The target is large ribosomal subunit protein bL17: MSYIQKQGKNTAWKIALLRNLTTELIIHEKLEITEARAKELRRHFDHMVTLAKKGDVHSRRQAAAWLRHIDVSEKENALQKLFTKLAKKFKTRNGGYTRILKLDNRRGDNAPMCIIELV

The starting binder is a nanobody: QLQLVESGGGLVQAGGSLRLSCTASGSKLLMGWFRQGPGKEREFVAVISLRGGDTYYVDSVKGRFTISRDNAKNTLYLQMNSLKSEDTAVYYCAALTKIRGAYFDYWGKGTRVTVSS

The site spans helices bearing the target's Trp13, Leu17, Leu21 and Glu24, and strands bearing Glu32 and Met113. Binder residues Leu30, Phe34, Val47 and Ala94 gather around Trp13, while binder Asp54 and Asp105 form salt bridges with target Arg68 and Arg37, respectively. Numbering is sequential along each chain, with no antibody scheme. Nothing here is measured: all structures and effects on binding are a model's predictions.

In round one, Leu50Trp replaces a binder leucine resting against target His69 and Ile70. Is the variant predicted to lose affinity?

Prediction: Yes, a great deal. No reliable bound pose emerges, so crowding by the larger ring is only a guess. The start remains the running best.

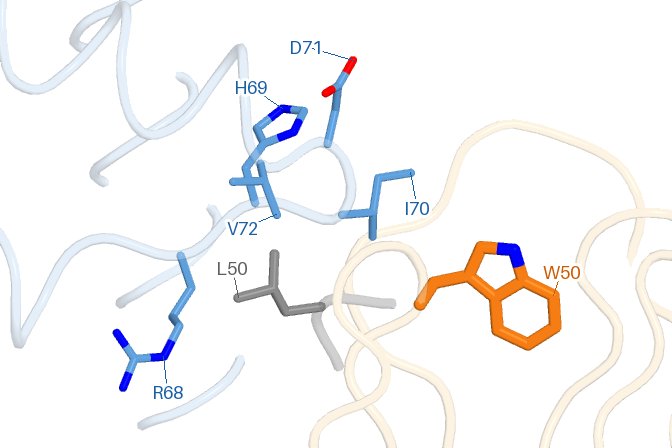
Leu50Trp is overlaid on the earlier pose, with the old side chain gray, the new one orange and target residues Arg68 to Val72 blue. Each close-up shows one of several predicted models, with close polar atoms joined by dashes; only those that persist from model to model count as bonds in the text.

Binder Leu29 touches target Glu24, and binder Arg51 touches Val72. Is combining Leu29Arg and Arg51Tyr likely to harm binding?

Prediction: Yes, likely very harmful. The variant cannot be placed with confidence, so there are no contacts to show which change is responsible. Both are dropped.

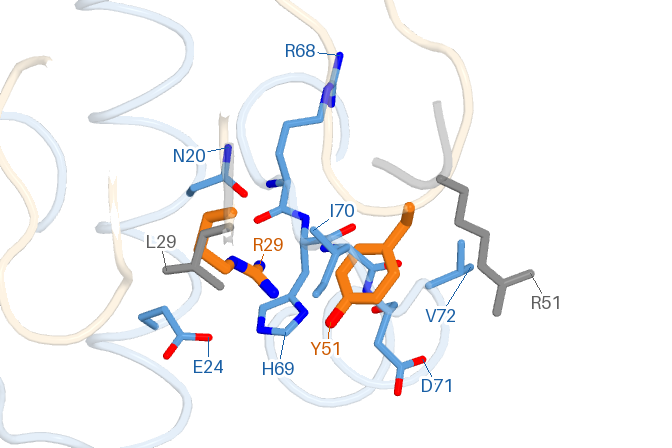
Leu29Arg and Arg51Tyr are overlaid on the earlier pose, with target Glu24, Ile70 and Val72.

Binder Phe104 lies against target Met113. Would one anticipate the Phe104Met variant to bind less well than the running best?

Prediction: No; one would anticipate better binding. Met104 reaches target Thr34 as well as Met113, and binder Asp105 gains a hydrogen bond to Trp13. A flexible chain may follow these strands better than a rigid ring. The change is carried forward.

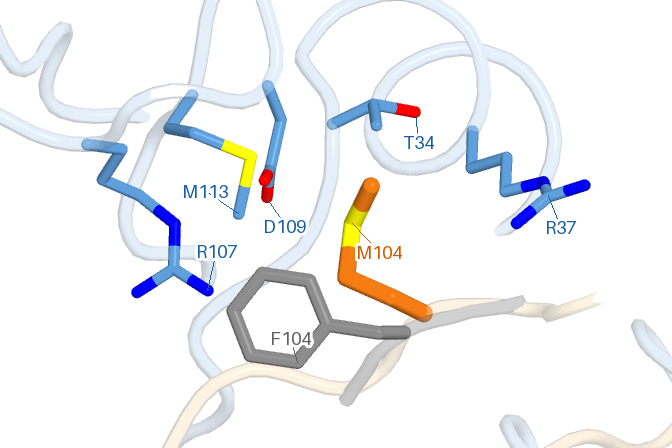
Phe104Met is shown with target Thr34, Arg37 and Met113.

Binder Val47 now contacts target Trp13 and Ala16. Should we expect Val47Ser to leave binding intact, or change it?

Prediction: Leave it about intact. Serine retains only Trp13, while binder Leu96 picks up target Leu21. Valine's extra nonpolar surface seems dispensable, but with no gain the running best keeps it.

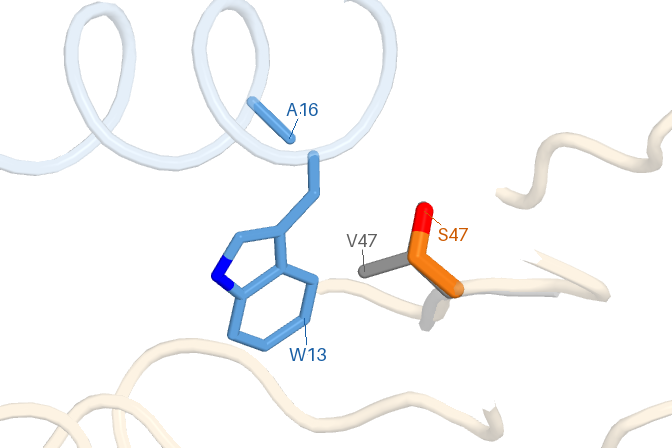
Val47Ser is shown with target Trp13 and Ala16.

Round five pairs Leu50Trp with Leu96Tyr. Binder Leu50 by now has no stable target contact, and Leu96 touches target Leu17. Does the variant lose modelled affinity?

Prediction: No, it gains affinity in the model and becomes the running best. Tyr96 spans Leu17 and Leu21, while Trp50 finds no lasting partner. The pose shifts: binder Leu29 meets target Asn20 and Leu21, binder Ser49 hydrogen-bonds to Asn20, and binder Tyr103 loses Leu21 and Glu24. Broader coverage of the helix is a plausible reason, though neither change is tested alone in this background.

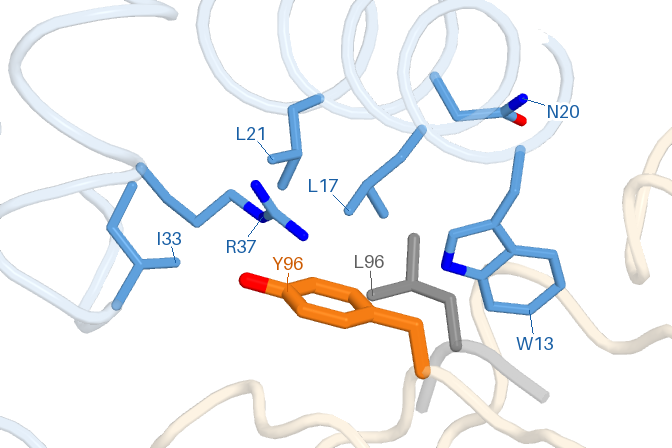
Leu96Tyr is shown with target Trp13, Leu17 and Leu21.

Ser49Glu replaces the binder serine that now hydrogen-bonds to target Asn20. Is it likely to be harmful to binding?

Prediction: No, likely beneficial. Glutamate keeps that bond and adds a salt bridge to target Arg68, and binder Tyr103 regains its hydrogen bond to Glu24. Length and negative charge probably let Glu49 serve two partners. It joins the running best.

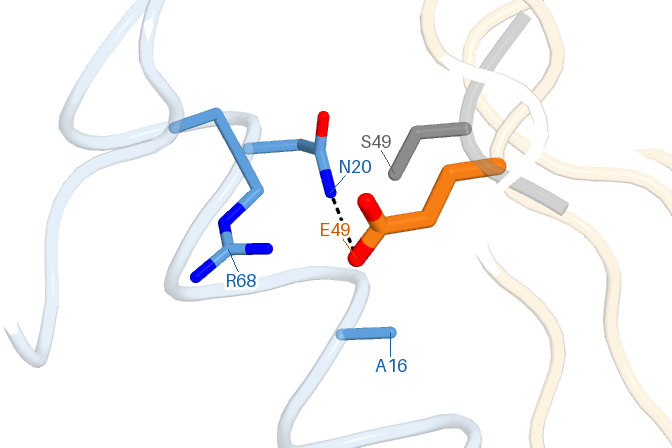
Ser49Glu is shown with target Ala16, Asn20 and Arg68.

Binder Met31 only grazes target Trp13, while Val47 sits against it. Would one anticipate weaker binding from Met31Glu together with Val47Leu?

Prediction: Yes, weaker binding is anticipated. Yet Leu47 touches Ala12, Trp13 and Ala16, binder Phe44 gains a backbone hydrogen bond to target Asn10, and Glu31 still grazes Trp13. These contacts do not explain the loss, and neither change can be singled out. Both are dropped.

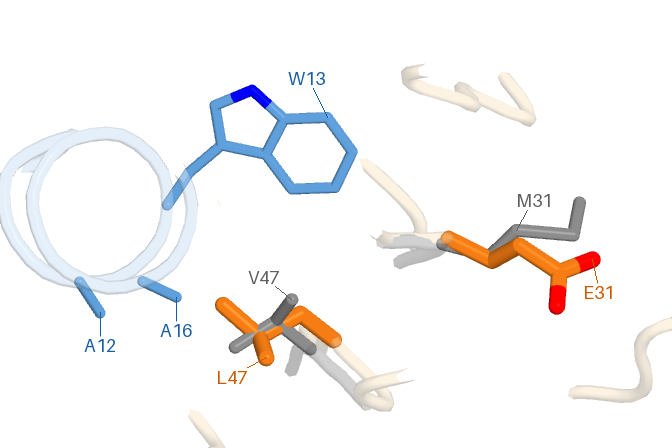
Met31Glu and Val47Leu are shown with target Ala12, Trp13 and Ala16.

Binder Ala94 also touches target Trp13. Should we expect Ala94Phe to preserve binding, or alter it?

Prediction: Roughly preserve it. Phe94 still meets Trp13, and binder Glu49 and Tyr56 gain target Ala16, but binder Leu30 loses Trp13 and Phe44 loses Ala12. The gains and losses may cancel. Alanine stays.

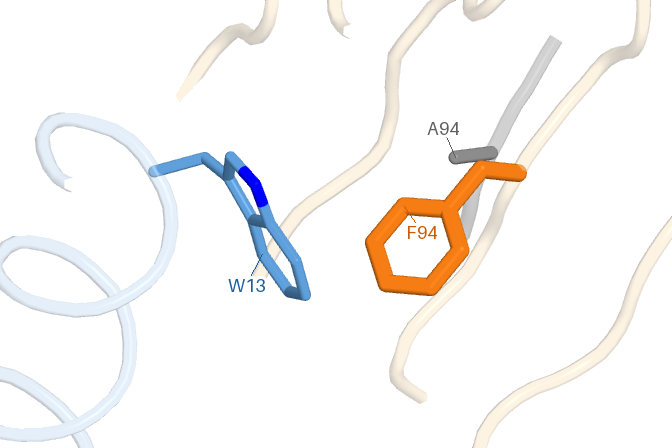
Ala94Phe is shown with target Trp13.

Binder Gly101 just brushes target Glu32. Is the Gly101Asn variant predicted to lose affinity?

Prediction: No, computed affinity is about the same. Asparagine is equally marginal, and binder Leu29 slips off target Asn20. The added amide apparently finds nothing useful to do, and glycine stays.

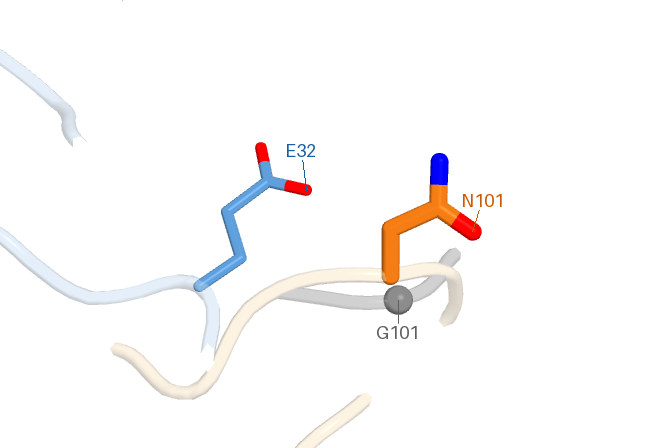
Gly101Asn is shown with target Glu32.

Binder Thr55 makes no consistent contact with the target. Is Thr55Ile likely to harm binding?

Prediction: No, likely neutral. Isoleucine makes none either, which is presumably why exchanging a polar side chain for a nonpolar one matters little. The running best is unchanged.

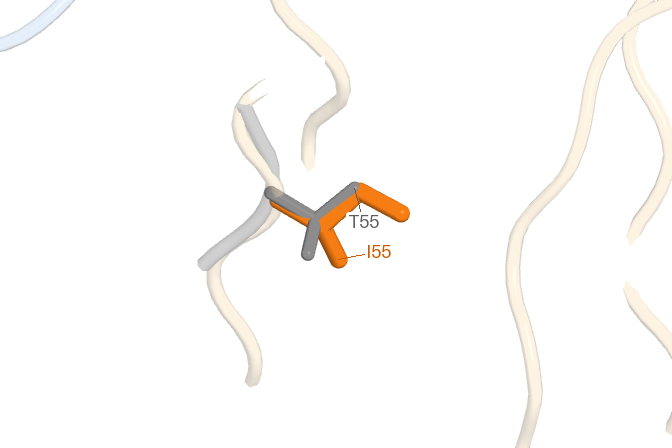
Thr55Ile is shown with no target residue near enough to draw.

Binder Glu49 links target Asn20 and Arg68. Would one anticipate the Glu49Tyr variant to bind less well than the running best?

Prediction: Yes, one would expect weaker binding. Tyrosine lies against Ala16, Asn20 and Arg68 and hydrogen-bonds to target Arg19, but gives up the salt bridge and the Asn20 hydrogen bond. Wider contact seems a poor substitute for matched charge, and Glu49 stays.

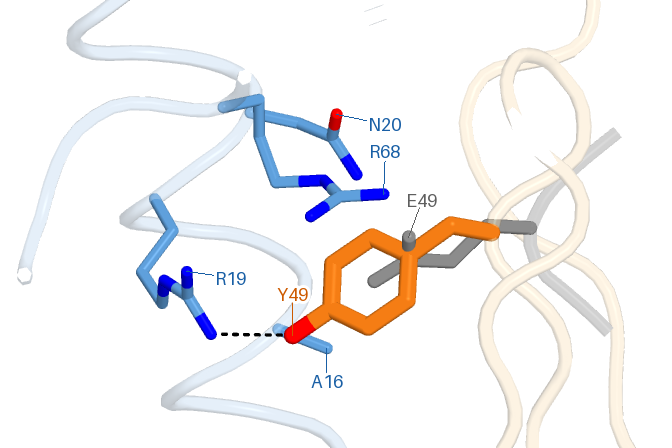
Glu49Tyr is shown with target Ala16, Arg19, Asn20 and Arg68.

Binder Tyr96 covers target Leu17 and Leu21. Should we expect Tyr96Asn to leave binding intact, or change it?

Prediction: Change it, much for the worse. Asparagine reaches only Leu17, and the pose shifts, with binder Leu29, Leu30 and Phe44 each losing a contact, although Glu49 and Tyr56 gain some. A short polar amide is probably a poor cover for two leucines. Tyrosine is retained.

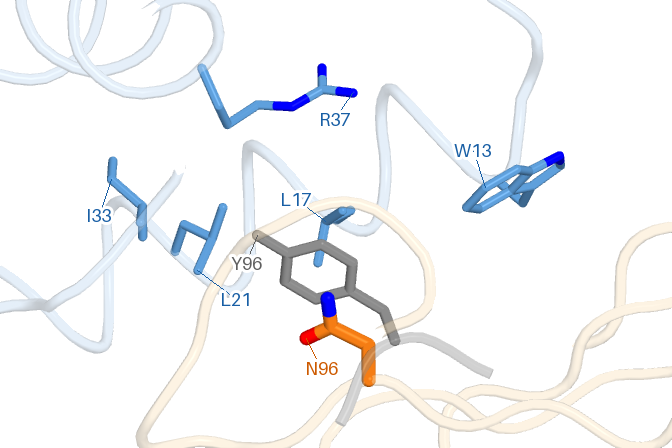
Tyr96Asn is shown with target Trp13, Leu17 and Leu21.

Round thirteen combines Leu30Phe and Tyr103Ile. Binder Leu30 touches target Trp13, Ala16 and Leu17. Binder Tyr103 hydrogen-bonds to Glu24, touches Ile33 and pairs its backbone with that of Glu32. Does the variant lose modelled affinity?

Prediction: Yes, the predicted loss is large. Phe30 trades Trp13 for Asn20, and Ile103 gains target Leu21 and Leu31 but loses Glu24. The pose shifts, and binder Leu29 leaves Asn20 and Leu21. Either change could be disturbing the fit, and neither is kept.

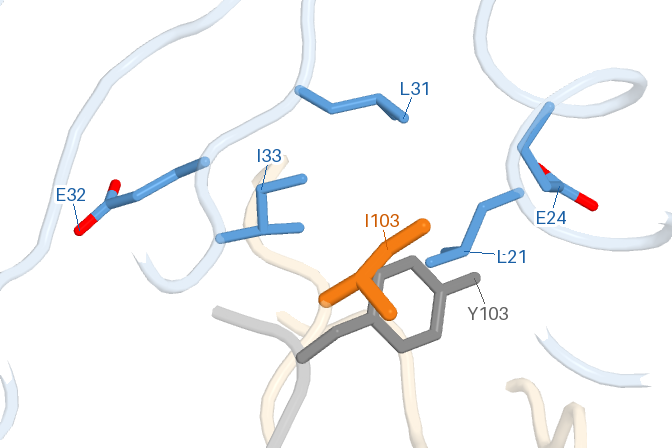
Tyr103Ile, one change of the pair, is shown with target Leu21, Glu24 and Leu31 to Ile33.

Now Tyr103Ile comes alone, replacing the same binder tyrosine beside target Glu24, Glu32 and Ile33. Is it likely to harm binding?

Prediction: Yes, likely harmful. Isoleucine keeps the backbone bond and contacts Leu21, Leu31 and Ile33, but has no hydroxyl for Glu24. Binder Leu29 and Tyr96 also lose Leu21. These losses may outweigh a new salt bridge from binder Lys98 to Glu24. The drop is smaller than the pair's, suggesting that Leu30Phe adds a cost there. Tyr103 stays.

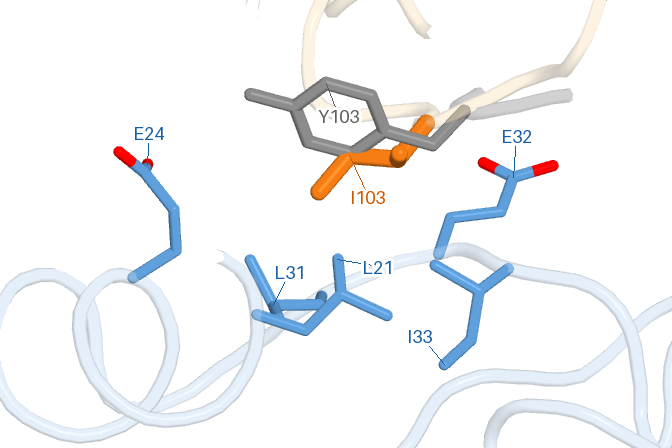
Tyr103Ile is shown with target Leu21, Glu24 and Leu31 to Ile33.

Glu49Lys replaces the binder glutamate bonded to target Asn20 and Arg68. Would one anticipate weaker binding than with the running best?

Prediction: Yes, far weaker binding is anticipated. Lysine loses both partners and touches target Ile70 instead. Repulsion from Arg68 would explain why it fares worse than uncharged tyrosine. The change is dropped.

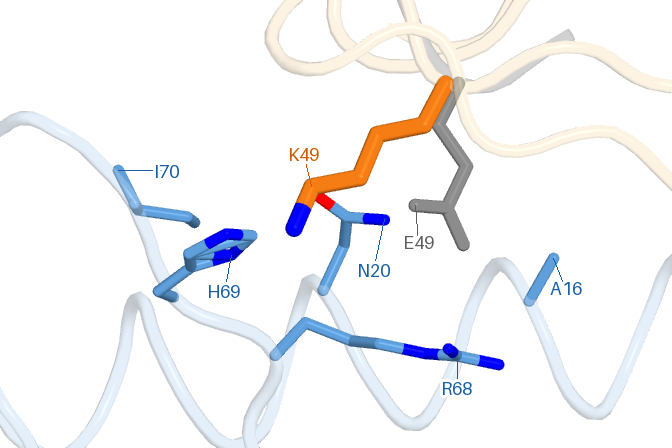
Glu49Lys is shown with target Asn20, Arg68 and Ile70.

Binder Ala94 meets target Trp13, and Tyr96 meets target Leu17 and Leu21. Should we expect Ala94Tyr with Tyr96Val to leave binding intact, or change it?

Prediction: Change it, for the worse. Tyr94 keeps Trp13 and hydrogen-bonds to target Arg37, but Val96 reaches only Leu17. Losing Leu21 echoes Tyr96Asn and may be the cause, though the two changes are not separated. Neither is kept.

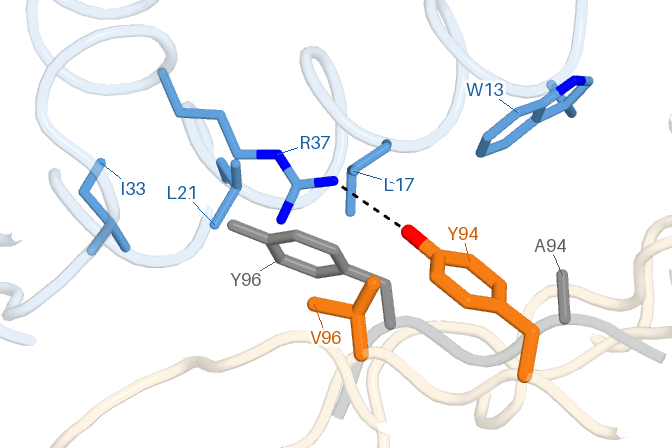
Ala94Tyr and Tyr96Val are shown with target Trp13, Leu17, Leu21 and Arg37.

The best design of the series carries Ser49Glu, Leu50Trp, Leu96Tyr and Phe104Met. It has a confidently modelled interface and is predicted to bind far better than the start.

Its sequence is: QLQLVESGGGLVQAGGSLRLSCTASGSKLLMGWFRQGPGKEREFVAVIEWRGGDTYYVDSVKGRFTISRDNAKNTLYLQMNSLKSEDTAVYYCAAYTKIRGAYMDYWGKGTRVTVSS

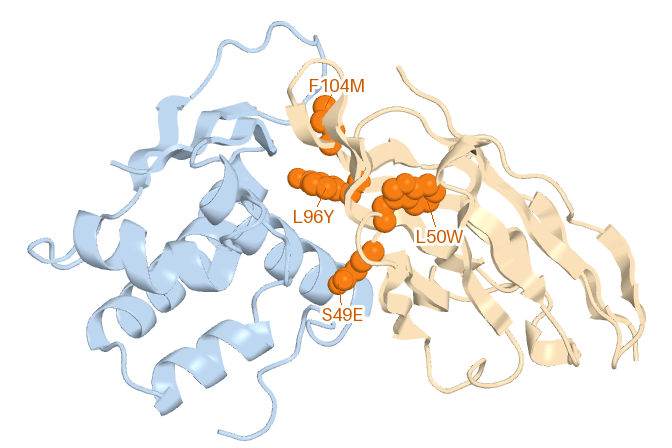
The final complex shows the target in pale blue and the binder in pale orange, with side chains that differ from the start as orange spheres.

What, then, does this target want from a binder? The predictions favor nonpolar cover for its helical face: binder Leu30, Phe34, Phe44, Val47 and Ala94 around target Trp13, and a large side chain such as tyrosine at 96 across Leu17 and Leu21. Along the strands, they favor flexible methionine at 104 against target Met113, and tyrosine at 103, which combines backbone pairing to Glu32 with a hydrogen bond to helical Glu24.

They also favor matched charges, most clearly glutamate at binder position 49, facing target Asn20 and Arg68. Binder Arg51, Asp54 and Asp105 add modelled salt bridges to Glu24, Arg68 and Arg37, respectively, though none is tested alone.

Serine at 47, phenylalanine at 94, isoleucine at 55 and asparagine at 101 make little predicted difference, and tolerance of tryptophan at 50 appears to depend on the rest of the binder. The predictions argue against losing the negative charge at 49, and especially reversing it, against a small side chain at 96, and against trading tyrosine's hydrogen bond at 103 for more nonpolar contact.